The target is a bacterial CYTH domain-containing protein: MGKIIPRWEFRSFQTNFGKAEELIKKHEVTRIRESSEVYILSQKSNDNTKVRDELMDIKTPLRVNVQTKLEQWTVLMKAGFPIHINELALVYKAFGLQMPYCERDEYTYQEYIETLIKPNPDLQMVKVYKNRYGYLVDNCIIEIAEVKFDEIKKKTIAVEHMDPELVQKTVAKLGLLQFENINYIKEMKRTFGMNYI

The starting design is an 89-residue minibinder: SEELRRIVSPYDDYDAVVKEIDELDEMNADELLDELYELRRKVRETGSEELKREFRRYLRAFIRVLYYNPEVENETPLRTARILLEQLR

Modelled complex:
């Protein structure tokens, strides 16, 4: 088996991407996916922590290129519910928070949300709806998505590939260099006035 | 339980499992999960044994991606596999 190389990502959020969106849409749509997810933002971490269909999902940046700001993300966990306390330890490590006293060895999704997440003042839940359109341009995976953070509408474009040089070349070719490179977590924190470092 | 072990453990049909997974080698965990949810929906609608086999094929690839990721705890993918298989039934 070949080694799996985590992808490098460019991402931006804009009201209007103009010509960049037009250039991408000249290609055939390869995928259309909708999702409703719950992001759990932490005052102490920029790790990507979310729940989709009762899977607890953790991603973290392995590398960030200082000049291009491209980010290489890796999965830390995708865990089902009921979630075990050993998995919760990983969740709180990703939050950058001390794990609370847990009365139970396992938590259902509802128990997790109501007793461990909502009461914590350092955590904020954001409901995220995504309508994602996938494209392939120069072997890079490209996404145009219309999203809502709770009720706040955004539009985002991402460019992904395991080769960061190819990502940067494709971003430049599509005229995306003029737009801020920012990930979902930082964009949500900015939207809701949370500290993001 | 025996089915979960066949997903991630080498069994007598190792070469067949490797061949099936290699066709999905370019997909990451998020892409595989998207396909798993679509297959689950179709299985729930049809009861198709062929779609159940396809679901298990994608699940093996999904768990392999997690299991061989050095940043992921090995026990979690096995627990997740069990949960996802139970949702199919």
């Amino acid at each position: 088996m070949g080694k799996i190389i985590p992808r490098w990502e460019f991402r931006s959020f804009q009201t209007n991407f103009g010509k960049a969106e037009e250039l991408i849409k000249k290609h055939e749509v390869t995928r259309i996916r909708e999702s409703s997810e719950v992001y759990i933002l932490s005052q102490k971490s920029n790790d990507n922590t979310k729940v989709r269909d009762e899977l607890m999902d953790i991603k973290t940046p392995l590398r960030v290129n200082v000049q291009t700001k491209l980010e290489q993300w890796t999965v830390l966990m995708k865990a089902g519910f009921p979630i075990h306390i050993n998995e919760l330890a990983l969740v709180y490590k990703a939050f950058g928070l001390q794990m609370p006293y847990c009365e139970r060895d396992e938590y259902t999704y509802q128990e997790y949300i109501e007793t461990l997440i909502k009461p914590n003042p350092d955590l904020q839940m954001v409901k995220v709806y995504k309508n994602r359109y996938g494209y392939l341009v120069d072997n890079c995976i490209i996404e145009i998505a219309e999203v809502k953070f709770d009720e706040i509408k955004k539009k985002t474009i991402a460019v992904e590939h395991m080769d960061p040089e190819l990502v940067q070349k494709t971003v430049a070719k599509l005229g995306l260099l003029q737009f801020e490179n920012i990930n979902y977590i930082k964009e949500m924190k900015r939207t809701f006035g949370m500290n993001y470092i | 339980s025996e089915e979960l072990r066949r997903i991630v453990s080498p069994y007598d049909d190792y070469d067949a499992v490797v061949k099936e997974i290699d066709e999905l080698d370019e997909m990451n965990a998020d892409e595989l999960l998207d396909e798993l949810y679509e297959l689950r929906r179709k299985v729930r609608e049809t009861g198709s044994e062929e779609l159940k086999r396809e679901f298990r094929r994608y699940l093996r690839a999904f768990i392999r991606v997690l299991y061989y990721n050095p940043e992921v705890e090995n026990e979690t993918p096995l627990r997740t596999a069990r949960i996802l298989l139970e949702q199919l039934r």

The site spans several strands of the target and their adjoining loops. The binder's helix 3 meets a largely basic patch that includes target Arg31, Arg33, Arg52 and Lys78, along with the hydrophobic Leu55. Helix 5 lies against the target strand from Lys78 to Gly80 and reaches Glu87 on a nearby target helix.

All structures and effects described here come from comparing computed models, and none is measured. Each candidate is judged against the reference, the best design up to that point, and every change is in the binder.

## E35K

The change E35K is predicted to be strongly destabilizing for binding. Binder Glu35, on helix 3, forms salt bridges with target Arg31 and Arg33, whereas the lysine candidate cannot be placed reliably. A positive charge facing these arginines plausibly turns attraction into repulsion.

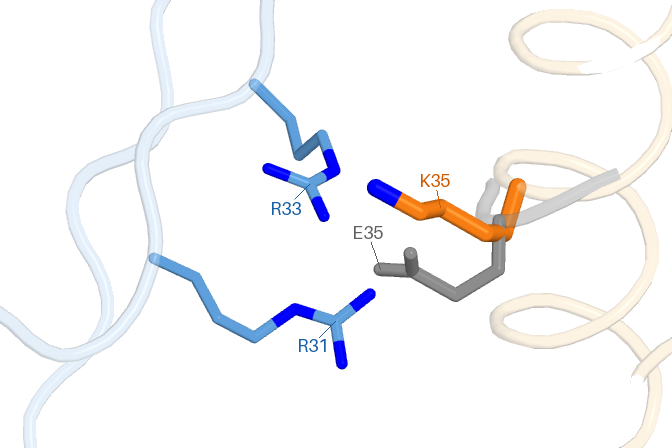
E35K is overlaid on the reference pose, with the old side chain in gray, the new in orange, and target Arg31 and Arg33 in blue. These views use one predicted model apiece and draw its polar contacts as dashes; only those that persist from model to model count as bonds in the text.

## R79K

The R79K candidate shows greatly reduced predicted binding. On helix 5, binder Arg79 pairs with target Glu87 and Glu106 and hydrogen-bonds to the backbone of target Pro82. Lysine keeps the charge but yields no dependable complex, suggesting that arginine's reach and broad guanidinium group matter.

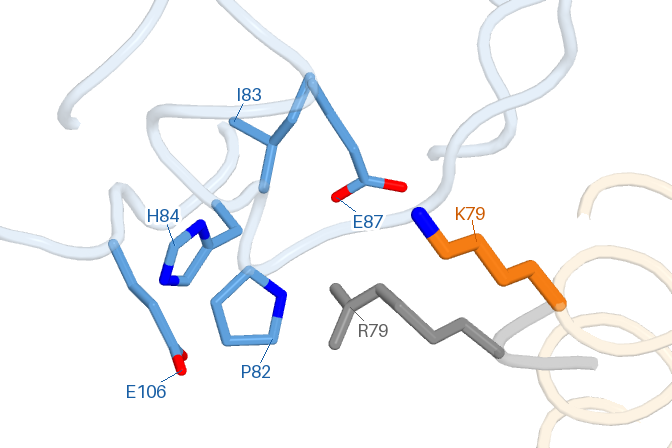
R79K is shown with target Pro82, His84, Glu87 and Glu106.

## E35D

E35D probably improves binding, according to the prediction, and becomes the reference. The shorter acid keeps the salt bridge to target Arg33 and gives up Arg31. The binder shifts, and its Asp30 escapes the like charge of target Asp57, trading salt bridges with target Lys59 and Lys78 for packing against Val75 and Lys78. The benefit may come from this resettling, although no single contact accounts for it.

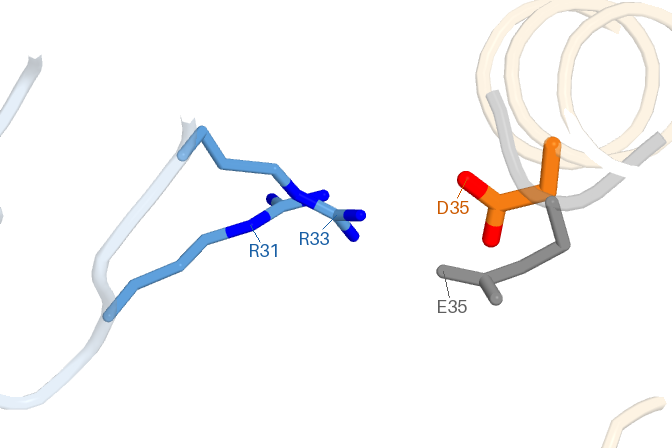
E35D is shown with target Arg31 and Arg33, the old binder overlaid on the new pose.

## E75K

The computed verdict on E75K is sharply reduced binding. Binder Glu75, on helix 5, hydrogen-bonds to target Asn86, while lysine finds no lasting partner. Some contacts form elsewhere, but binder Thr76 and Ile83 lose contacts of their own, so the glutamate may help seat the whole helix.

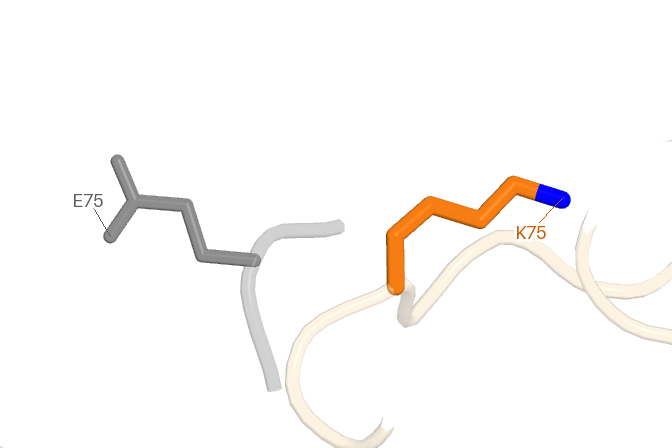
E75K is shown with the old binder overlaid on the new pose and no target residue near enough to draw.

## T80N

The T80N candidate's modelled grip is tighter than before, and the change joins E35D in the reference. Binder Thr80, on helix 5, only grazes the target strand from Lys78 to Gly80. Asparagine hydrogen-bonds to the backbone of both Lys78 and Gly80. Its amide can both donate and accept hydrogen bonds, which likely suits this exposed stretch of main chain.

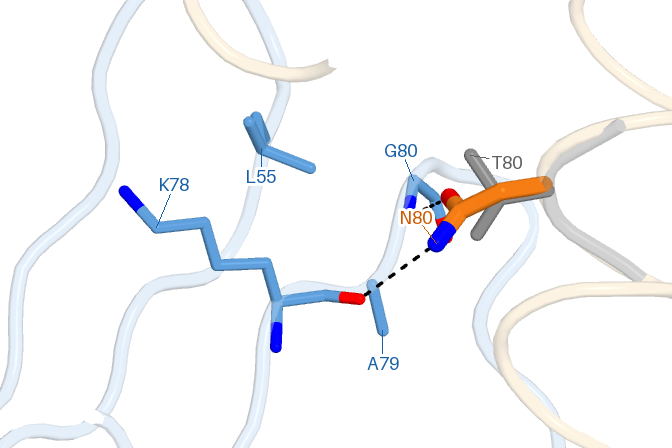
T80N is shown with target Leu55, Lys78, Ala79 and Gly80.

## T76R

For T76R, the prediction is a large destabilization of binding. Binder Thr76, on helix 5, rests against target Ala79 and Glu87 and hydrogen-bonds to the latter. Arginine forms no salt bridge with that acid, reaching instead to the backbone of target Leu76. A compact polar side chain seems to fit here better than a long charged one.

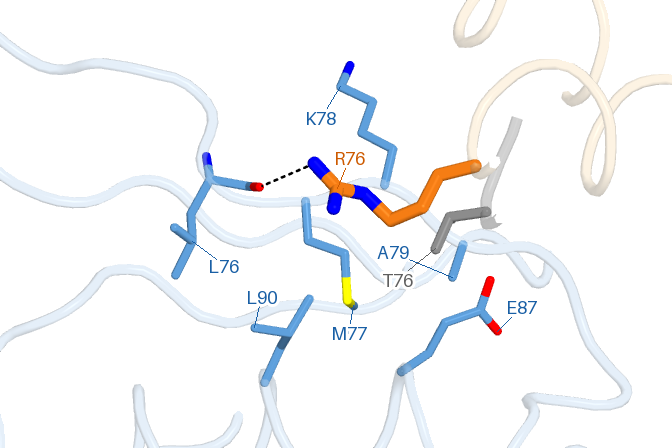
T76R is shown with target Leu76, Ala79 and Glu87.

## Y37F

The Y37F candidate shows essentially unchanged predicted binding, so the reference keeps tyrosine. Binder Tyr37, on helix 3, lies against target Leu55 and Gly80. Phenylalanine preserves these contacts and also touches target Glu54. The ring appears to do the work, with the hydroxyl dispensable.

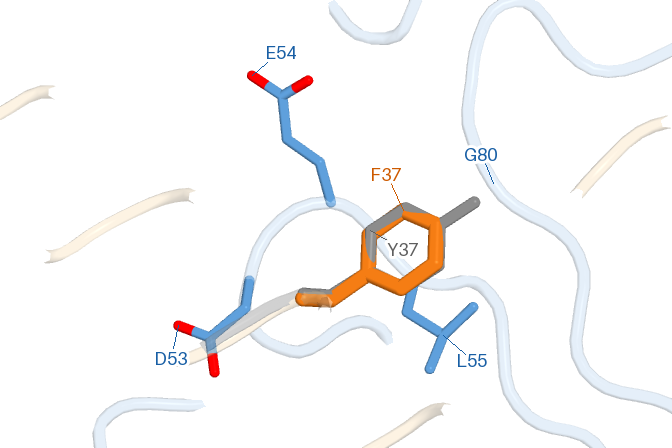
Y37F is shown with target Glu54, Leu55 and Gly80.

## D34E

D34E probably makes no difference to modelled binding and is not carried forward. At this helix 3 position, either acid bridges target Arg52 and Lys78 while lying near the like charge of target Asp57. The longer glutamate adds packing against Lys78, to no evident advantage.

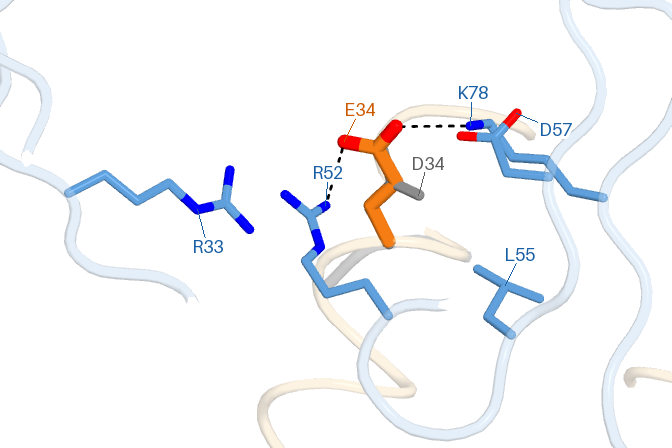
D34E is shown with target Arg52, Asp57 and Lys78.

## R79V

The verdict on R79V is much weaker predicted binding. In the current reference, binder Arg79 lies along target His84 and Glu87 and forms a salt bridge with Glu87. With valine, no convincing bound arrangement emerges, presumably because it offers neither the length nor the guanidinium group.

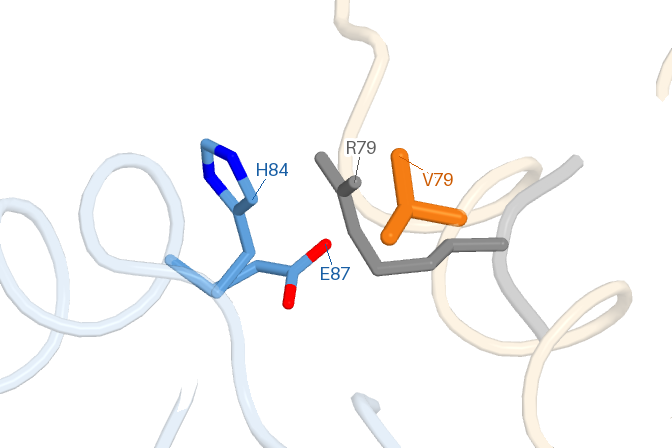
R79V is overlaid on the reference pose beside target His84 and Glu87.

## E38K

The E38K candidate's predicted grip is far looser than before. Binder Glu38, on helix 3, sits near target Asp53, so reversing its charge might seem helpful. Yet lysine makes no persistent target contact, and the binder adopts a different pose. The local contacts do not explain the loss.

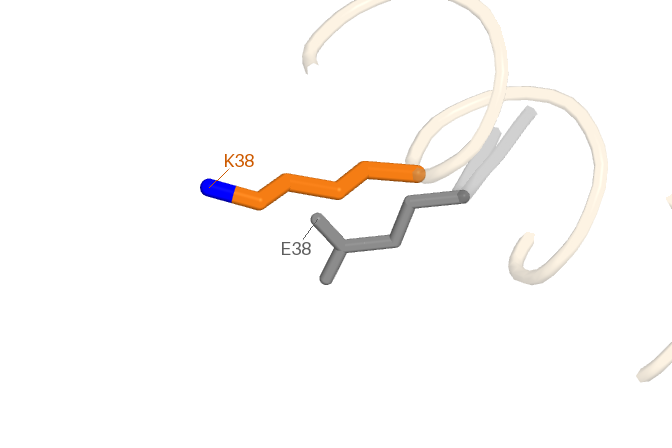
E38K is shown with the old binder overlaid on the new pose and no target residue within drawing range.

## R79E

The change R79E is computed to be severely destabilizing for binding. Binder Arg79's contacts with target His84 and Glu87 disappear, and the binder docks differently, with Glu79 against target Leu90. Repulsion from Glu87 probably compounds the loss of the guanidinium group.

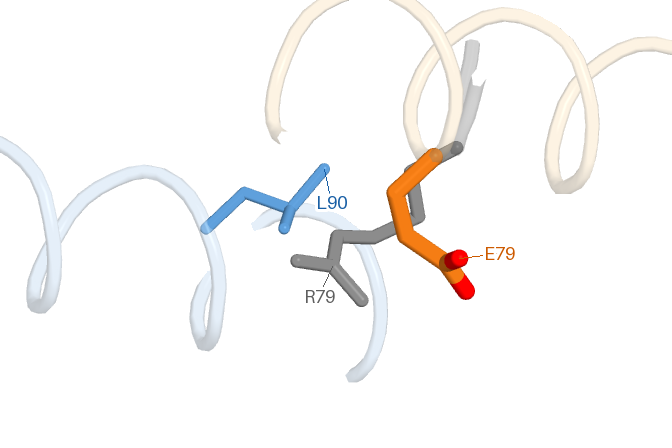
R79E is shown with target Leu90, the old binder overlaid on the new pose.

## Y37H

The Y37H candidate shows a steep fall in predicted binding. Where binder Tyr37 covers target Leu55 and Gly80, histidine leaves the binder without a well-defined placement. Its ring is smaller and more polar than that of tyrosine or phenylalanine, and may cover this surface poorly.

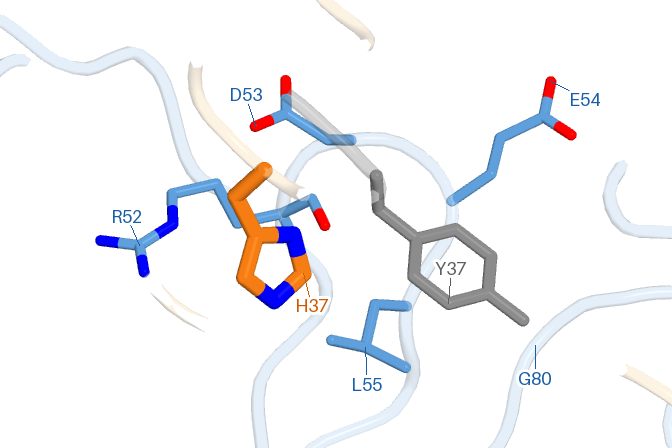
Y37H is overlaid on the reference pose near target Glu54, Leu55 and Gly80.

## Y37R

Y37R is expected to impair binding badly. The ring that meets target Leu55 and Gly80 is gone, and again no trustworthy pose results. Although target Asp53 and Glu54 are nearby, a flexible cation apparently cannot replace a largely nonpolar ring.

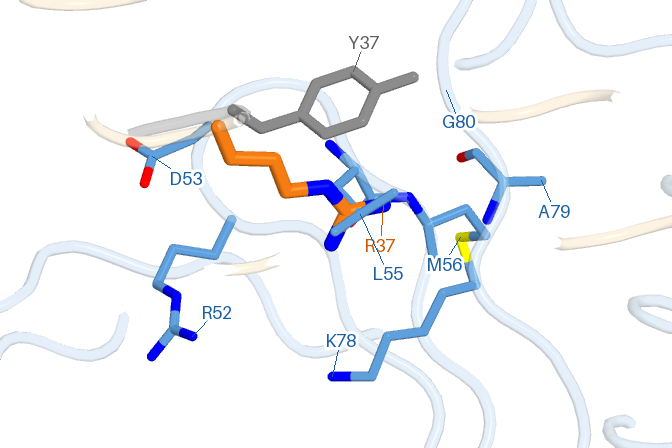
Y37R is overlaid on the reference pose near target Arg52, Asp53, Leu55, Lys78 and Gly80.

## N80Y

The modelled verdict on N80Y is greatly reduced binding. Binder Asn80's hydrogen bonds to the backbone of target Lys78 and Gly80 give way to simple packing against Gly80. Binder Thr76 also loses target Ala79, and binder Arg79 loses target His84. Besides removing the amide, the bulky ring may unsettle helix 5.

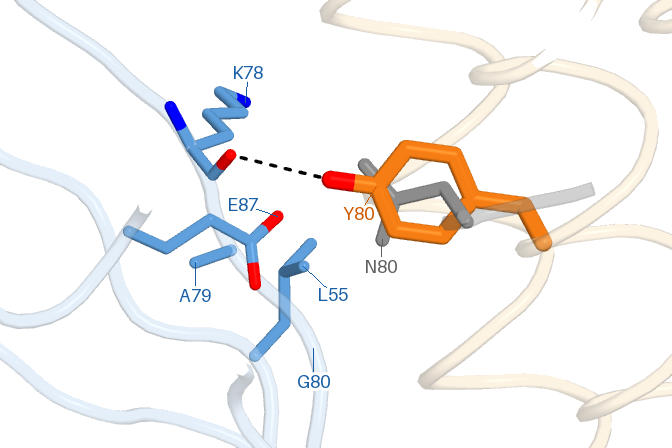
N80Y is shown with target Lys78, Ala79 and Gly80.

## I83K

The I83K candidate's computed grip is much looser than the reference's. Binder Ile83, on helix 5, nestles against target Gly80 and Phe81. Lysine gains hydrogen bonds to the backbone of target Gly80 and Pro82 and a salt bridge with Glu87, but loses Phe81. The pose shifts, and binder Thr76 loses its packing with target Ala79 and its hydrogen bond to Glu87. The new polar contacts seem not to repay the lost nonpolar fit.

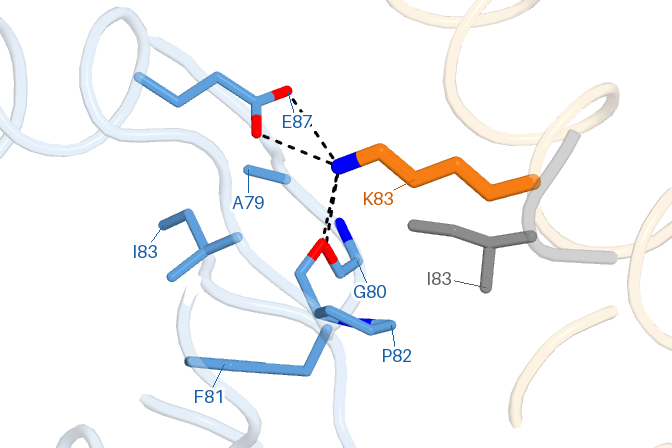
I83K is shown with target Gly80, Phe81, Pro82 and Glu87.

## D34L

For D34L, the predicted effect on binding is strongly destabilizing. Leucine touches target Lys78 but cannot make binder Asp34's salt bridges to target Arg52 and Lys78. Since glutamate is tolerated, negative charge appears to matter more here than exact length, even with target Asp57 close by.

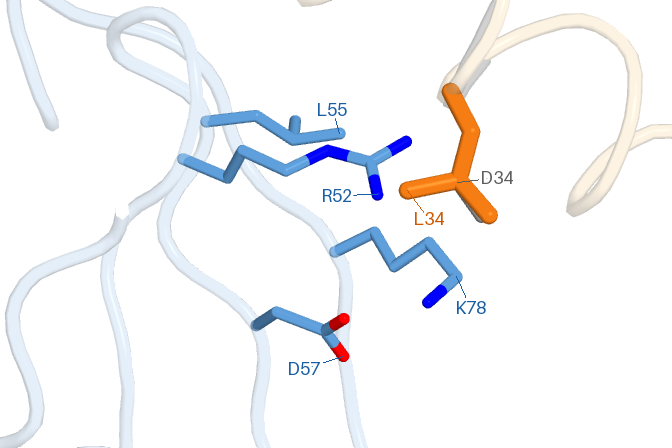
D34L is shown with target Arg52, Leu55, Asp57 and Lys78.

## N80V

N80V is predicted to impair binding greatly. The hydrogen bonds from binder Asn80 to the backbone of target Lys78 and Gly80 vanish, valine holds no consistent contact, and the pose shifts. Together with threonine and tyrosine, valine points to the amide as the useful feature at this position.

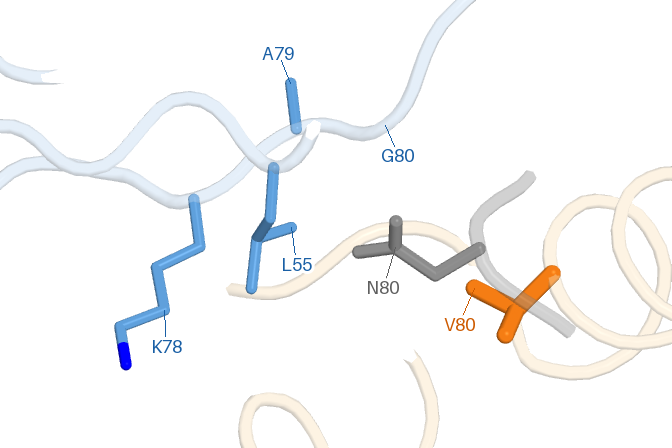
N80V is shown with target Leu55, Lys78, Ala79 and Gly80.

## The final design and the target's preferences

The best candidate is E35D/T80N, with far better predicted binding than the starting design: SEELRRIVSPYDDYDAVVKEIDELDEMNADELLDDLYELRRKVRETGSEELKREFRRYLRAFIRVLYYNPEVENETPLRNARILLEQLR

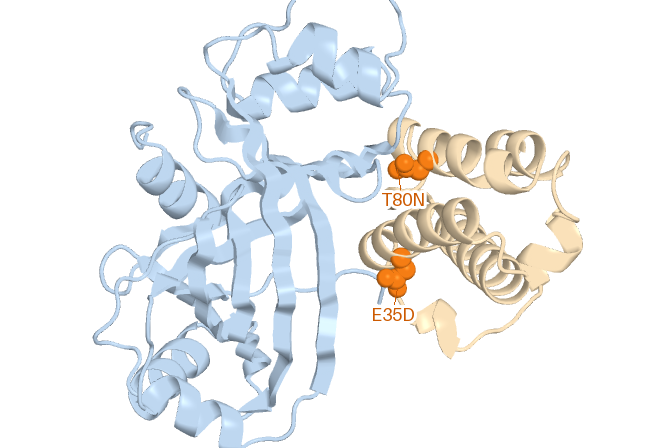
The final complex shows the target in pale blue and the binder in pale orange, with the E35D/T80N side chains as orange spheres.

The predictions favor an interface carried by the binder's helices 3 and 5. On helix 3, they call for an acid at position 34, facing target Arg52 and Lys78, and for tyrosine or phenylalanine at 37, over target Leu55 and Gly80. Aspartate is the best residue tried at 35, though its role may be indirect. Binder Arg40 and Arg41 pair with target Glu54 and Asp53, respectively, but no candidate tests them.

On helix 5, the favored set is Glu75 for target Asn86, a compact Thr76 for target Ala79 and Glu87, and arginine specifically at 79 for target His84 and Glu87. Binder Asn80 supplies an amide for the target's strand backbone, and binder Ile83 a nonpolar surface for target Gly80 and Phe81.

The predictions disfavor lysine in place of the binder's acids at 35, 38 and 75, loss of the charge at 34, and histidine or arginine at 37. They also weigh against long cations at 76 and 83, hydrophobic side chains at 80, and even the conservative exchange of Arg79 for lysine.